The target was a response regulator from Pseudomonadota, or possibly one domain of it.

Target sequence: MTTDSLRDRRILIVEDEYLIAEYLQSELEDAGAVVAGMAANIDDALRLLENNPTLDAAILDVNLGGEMVFPLADQLLERGVPFIFTTGYDASSIPARYATAVRCEKPYNTEAMLNAIRRVIARRA

Starting binder sequence: QEESREEQERELAERLRRLYEHFIKYAAEIIEELEELEEEEEDEEDEEEKEKKKEYLIAEFEFLKDIFVHLVRKVLREIARQ

A model of the two together, with the target as the first chain:
Amino acid sequence: MTTDSLRDRRILIVEDEYLIAEYLQSELEDAGAVVAGMAANIDDALRLLENNPTLDAAILDVNLGGEMVFPLADQLLERGVPFIFTTGYDASSIPARYATAVRCEKPYNTEAMLNAIRRVIARRA
Amino acid sequence: QEESREEQERELAERLRRLYEHFIKYAAEIIEELEELEEEEEDEEDEEEKEKKKEYLIAEFEFLKDIFVHLVRKVLREIARQ
Repeated sequence: MTTDSLRDRRILIVEDEYLIAEYLQSELEDAGAVVAGMAANIDDALRLLENNPTLDAAILDVNLGGEMVFPLADQLLERGVPFIFTTGYDASSIPARYATAVRCEKPYNTEAMLNAIRRVIARRA
Repeated sequence: QEESREEQERELAERLRRLYEHFIKYAAEIIEELEELEEEEEDEEDEEEKEKKKEYLIAEFEFLKDIFVHLVRKVLREIARQ
């Protein structure tokens, strides 16, 4: 029995820092996932969401260069796409409507990030 | 066949160059912010907040450094496999 729970899962990455986005893509692909798209801002992410009707999950950096990700998170909720938040060092405020959202605080390692994604995918089922 | 291998090597070298350029860019921005904080004169209460900001900047650098090293090692391992 294989436990490769990320195999062929389609993941959207929303992250404005190039190195972090490359890291996430590389580690997700090594785990067998498909990175369906990468966006550095909310407008690009919304376009990717529109063009990818089969997303299994998303990774959302809370602070996208000063732009807060929560309007995008609202769209993902509306469409039933699970997600995790990643948060920076200054512990950005997360609205009460997302108090129970799964989050990874930076710095995180590969296994912590992958496990967070696995959790939100499994909860959807 | 020889052209395909050379193209792969060129692509991997380009990936390394992009990783390096972005790391240097972000590192320079963090260093600049640290220098600006060092030049600020603050009251005792603001000094604690200044030190907290310095700690965040150092942690941000360490995180980006670890990611950079990780990505470079993966590219180098891929090259070594060829």

All structures and outcomes here were computed, with predictions rather than assays deciding how each design fared.

The first design carried L19Y, and predicted binding to the target went up. In the binder's first helix, leucine had packed only against target L19. Tyrosine kept that contact, reached target Y18 and E22, and formed a hydrogen bond with E22. It probably suited this spot because its ring could cover the nonpolar surface while its hydroxyl met the neighboring acid. This design became the current lead.

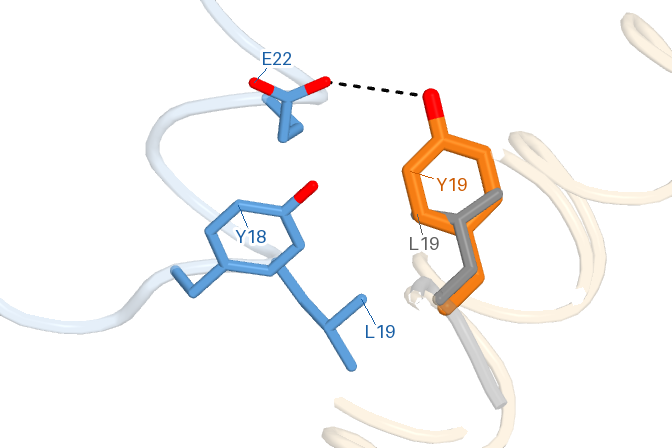
L19Y beside target Y18, L19 and E22, with the old side chain in gray, the new one in orange and target residues in blue. Dashes in these pictures mark polar contacts in a single prediction; the description keeps to bonds found in a majority of the models.

Judged against the current lead, Y26L, A59N, F63I and I67V together diminished predicted binding. In the first helix, leucine at 26 still touched target E17 but lost the tyrosine's packing on target L19 and its hydrogen bond to the backbone of target Y18. In the second helix, F63 had lain against target I20, K106, P107 and Y108, whereas isoleucine reached only K106. Binder N59 still met target Y89, and V67 still met target L19, I20 and Y23. Lost aromatic packing was a plausible cause, although no edit was tested alone. The set was dropped.

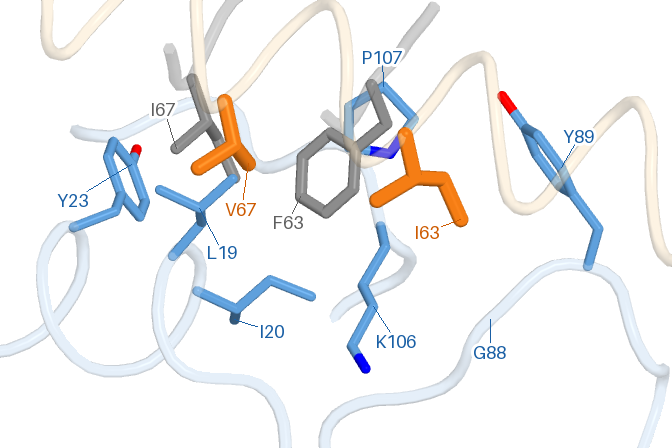
F63I and I67V with target L19, I20, Y23, Y89, K106 and P107.

According to the prediction, the design with R18L, H22W, L71N and K74Q bound far worse than the current lead. Leucine at 18 replaced a hydrogen bond to target Y18 with packing, and tryptophan at 22 kept the histidine's partners, target Y18 and L19. Late in the second helix, asparagine at 71 left target E22 for Y23 and a hydrogen bond to the backbone of target L19. Binder K74 had made a hydrogen bond to target S26 and a salt bridge with target D30, but neutral glutamine only grazed them. Losing that charge pair may have contributed, and none of the edits was kept.

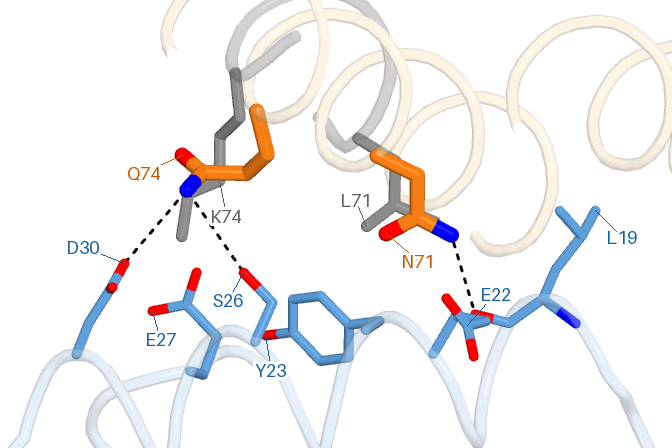
L71N and K74Q with target L19, E22, Y23, S26 and D30.

Applied to the current lead, R18E, E60Y and F63W were predicted to be beneficial. Glutamate at 18 rested against target Y18 without the arginine's hydrogen bond. Position 60 had held an acid touching target Y89, and in the starting design it had also lain near the like-charged target E17. Tyrosine instead hydrogen-bonded to E17 and packed on target K106. Tryptophan at 63 kept the phenylalanine's partners, offering them a broader ring.

Nearby, binder E49 gained a hydrogen bond to target Y89, and binder Y56 gained hydrogen bonds to the target backbone at Y89 and K106. Binder I67 lost touch with target I20, and H70 stopped packing on target E27. A better fit along the target's loops could explain the net gain, though the credit could not be divided. All three edits were carried forward.

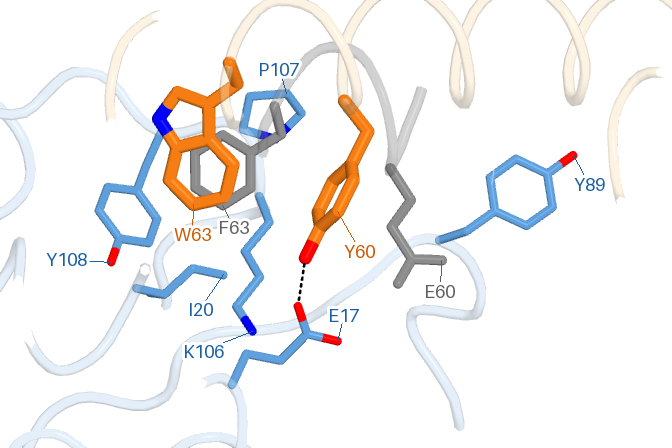
F63W and E60Y with target E17, I20, Y89, K106, P107 and Y108.

With Q1S, Y26D, K53R and Y56W, predicted binding moved upward. In the second helix, tryptophan at 56 extended the packing from target Y89 to G88, keeping the hydrogen bond to the backbone of target K106 but losing the one to Y89. Glycine leaves its backbone exposed, which may have suited a wide, flat ring. Arginine at 53 lay on target Y89 as lysine had, and the terminal position 1 made no lasting contact either way. Binder Y60 shifted from target E17 and K106 onto I20.

Aspartate at 26 gave up the tyrosine's contacts and put a negative charge near target E17. That looked unfavorable, so it may simply have been outweighed by the other edits. The whole set entered the current lead.

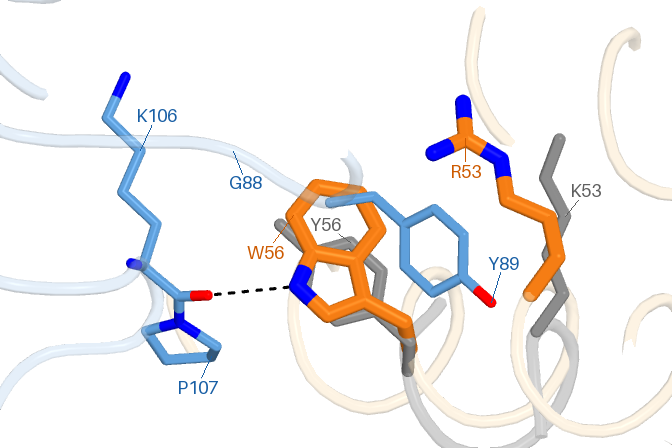
Y56W and K53R with target G88, Y89, K106 and P107.

Compared with the current lead, R15K, I31G and K52R conferred essentially no change in predicted binding. Positions 15 and 31, in the first helix, had no stable contact with the target before or after, and both lysine and arginine at 52 merely brushed target Y89. The edits were not retained.

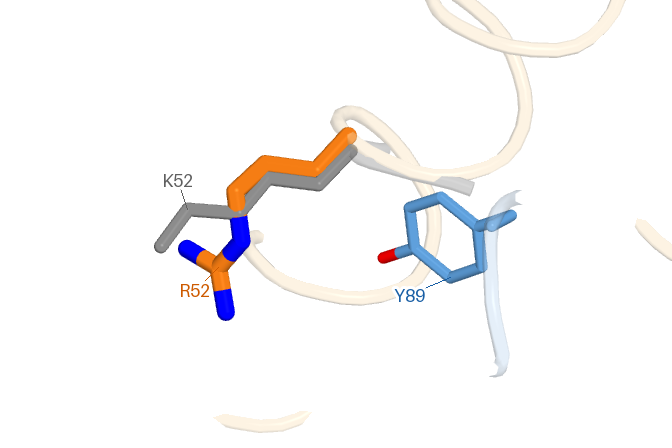
K52R beside target Y89.

The design with R15K alone was predicted to bind much like the current lead. Lysine came just within reach of target E22, which arginine had not steadily contacted, but so marginal an encounter apparently added little. R15 stayed.

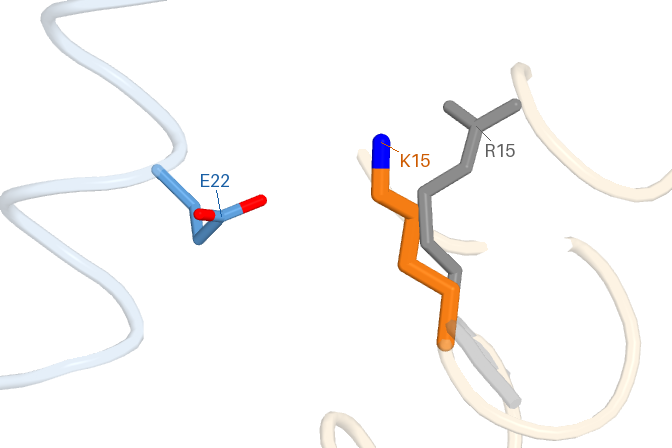
R15K beside target E22.

Q8R was predicted to be neutral for binding. Early in the first helix, neither side chain engaged the target, so the added charge had no partner there. The edit was set aside.

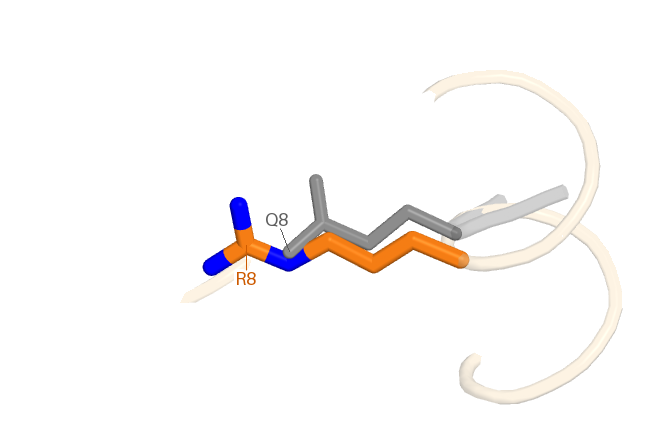
Q8R, with no target residue near enough to be drawn.

For H22Y, Y60V and I67E, the direction of predicted binding was downward. Tyrosine at 22 retained the contacts with target Y18 and L19. The shorter valine at 60 lost target I20 and only skimmed P107. Glutamate at 67 kept target Y23 but lost L19, placing a charge where isoleucine had covered a nonpolar surface. Although binder L71 gained contact with target Y23, the poorer hydrophobic cover was a likely reason for the decline. The current lead stood.

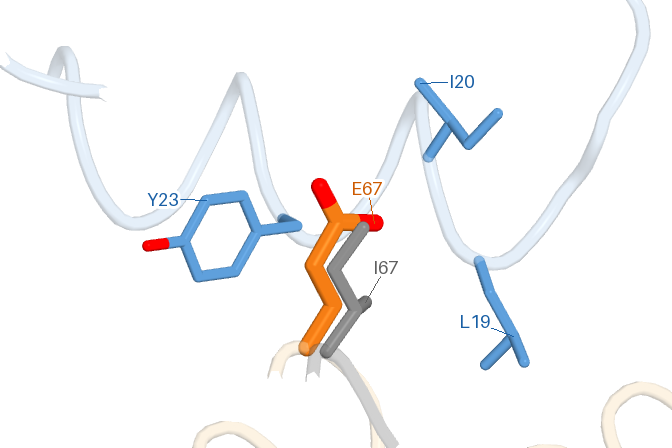
I67E with target L19, I20 and Y23.

Set against the current lead, E42P, E49D and E55Q left predicted binding about the same. Position 42 in the connecting loop and position 55 in the second helix stayed clear of the target. Shortening the acid at 49 removed its hydrogen bond and most of its packing with target Y89, which suggested that these contacts were dispensable. The edits were not adopted.

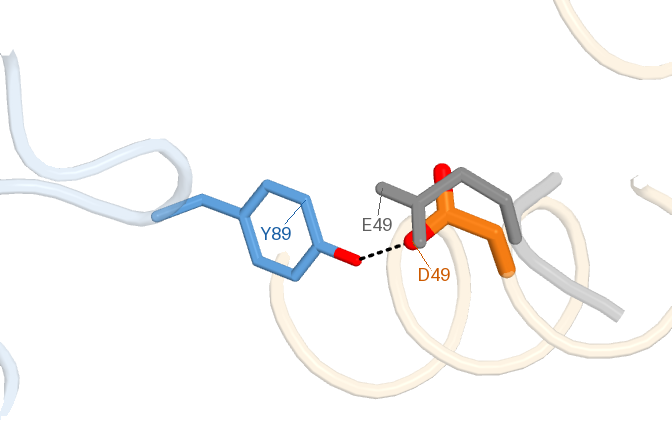
E49D beside target Y89.

In the prediction, the K52N design bound about as well as the current lead. Asparagine, like lysine, sat at the fringe of target Y89, where neither length nor charge seemed to matter. K52 remained.

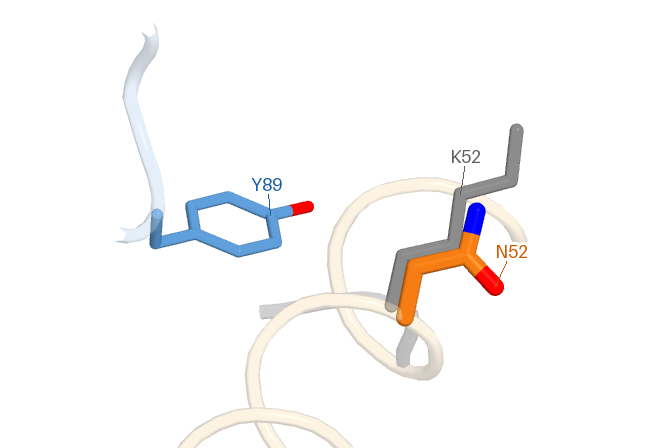
K52N beside target Y89.

Applied to this binder, E62F had a neutral predicted effect and was not kept. Although it adjoined binder W63, position 62 made no sustained contact with the target as either residue. Neighbors in a helix point in different directions, so the new ring probably faced away.

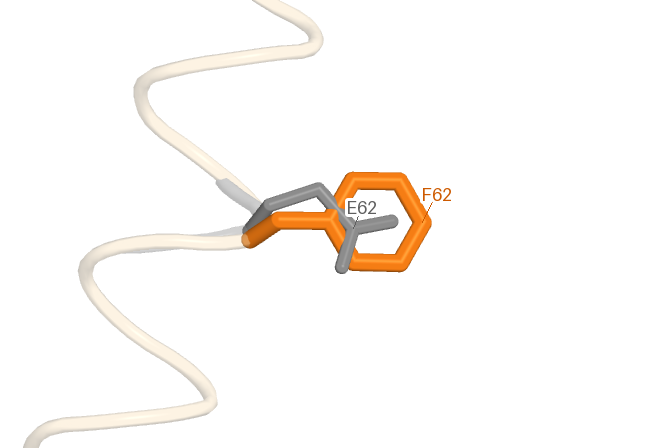
E62F, with no target residue within drawing range.

E14W sent predicted binding in neither direction. Even the bulky tryptophan found no steady target partner from this part of the first helix, just as glutamate had found none. The current lead was unchanged.

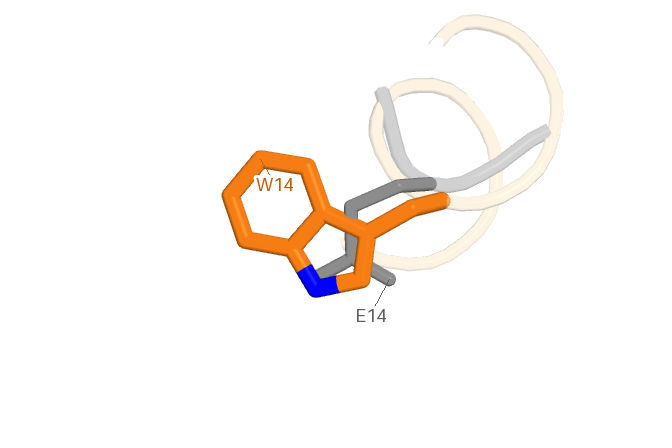
E14W, with no target residue close enough to show.

Judged on its own against the current lead, K52R made no appreciable difference to predicted binding and was left out. Arginine, like lysine, made only glancing contact with target Y89, as it had in the earlier combination.

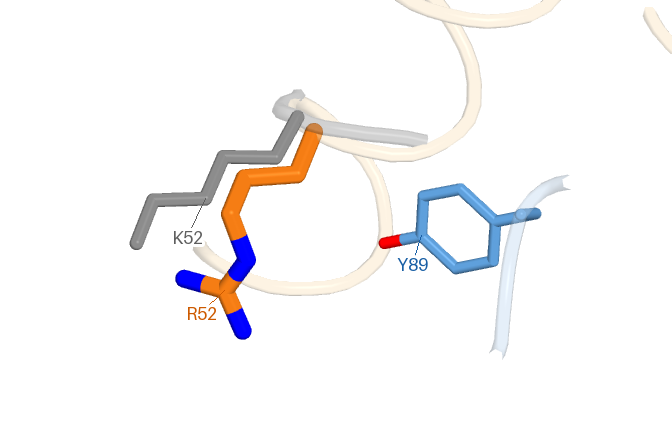
K52R next to target Y89.

The design with E49I, Y60A, L71R and K74H was predicted to bind far worse than the current lead. Isoleucine at 49 lost the hydrogen bond to target Y89 and scarcely reached it, while alanine at 60 lost target I20 and only brushed P107. Arginine at 71 traded packing on target E22 for a hydrogen bond to S26. Histidine at 74, shorter than lysine and mostly uncharged, lost both target S26 and D30. Binder D26 no longer lay near target E17, but this did not rescue the design, which was discarded. Since similar losses at 49 had been tolerated, the other edits were likelier causes. Both large declines had altered 71 and 74 together, so their roles could not be separated.

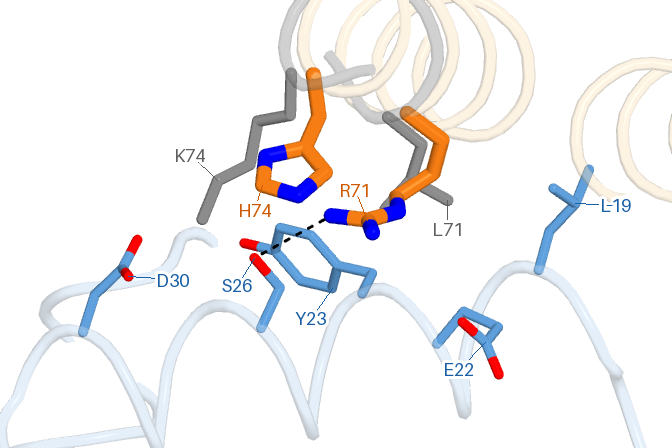
L71R and K74H with target L19, E22, Y23, S26 and D30.

H22A was predicted to be neutral for binding and was not carried forward. Alanine still packed against target Y18 and L19, suggesting that the histidine ring was unnecessary at this position in the first helix.

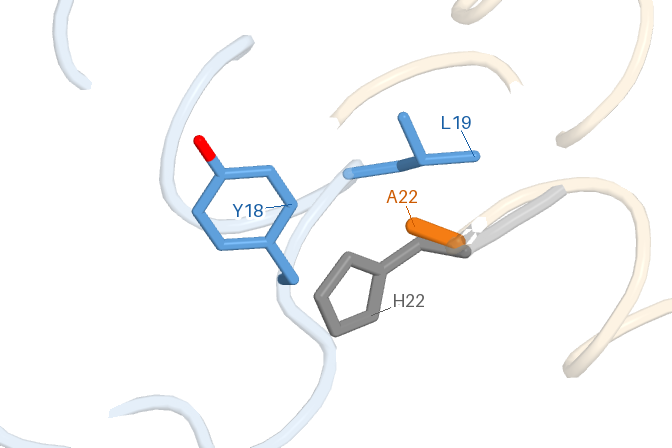
H22A beside target Y18 and L19.

The best design overall was the fifth, combining Q1S, R18E, L19Y, Y26D, K53R, Y56W, E60Y and F63W. It was predicted to bind far better than the starting design, with a confidently modelled interface.

Final binder sequence: SEESREEQERELAERLREYYEHFIKDAAEIIEELEELEEEEEDEEDEEEKEKRKEWLIAYFEWLKDIFVHLVRKVLREIARQ

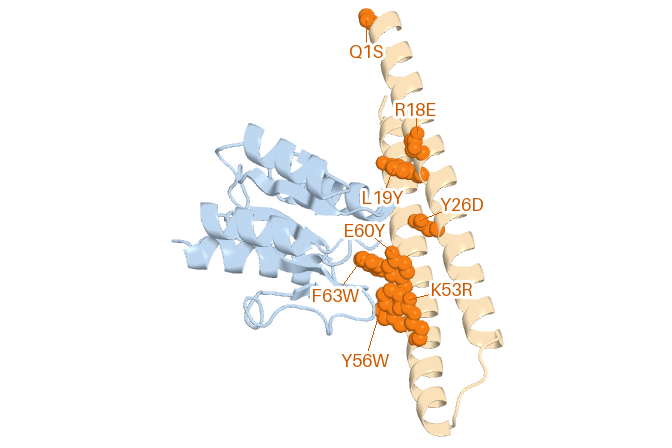
The final complex, with the target in pale blue, the binder in pale orange and side chains that differ from the start as orange spheres.

The predictions favored a binder that covered the target's hydrophobic helical surface and adjoining loops with aromatic and aliphatic side chains, with polar partners at the rim. The clearest single preference was tyrosine at binder position 19, packing on target Y18 and L19 and hydrogen-bonding to E22. Evidence from combined edits favored large rings at 56, 60 and 63: tryptophan over target G88 and Y89, tyrosine on target I20, and tryptophan across target I20 and K106 to Y108. Hydrophobic binder residues F23, L64 and I67 covered target L19, I20 and Y23. At the rim, binder L71 lay on target E22, H70 hydrogen-bonded to target E27, and the long, positive K74 reached target S26 and D30.

The predictions argued against shrinking the rings at 60 and 63, putting an acid at 67, or replacing L71 and K74 together, although each of these came with other edits. Binder D26 was tolerated near target E17 but was never shown to help. Positions 22, 49 and 52 accepted smaller side chains, and adding bulk or charge away from the interface brought no predicted gain.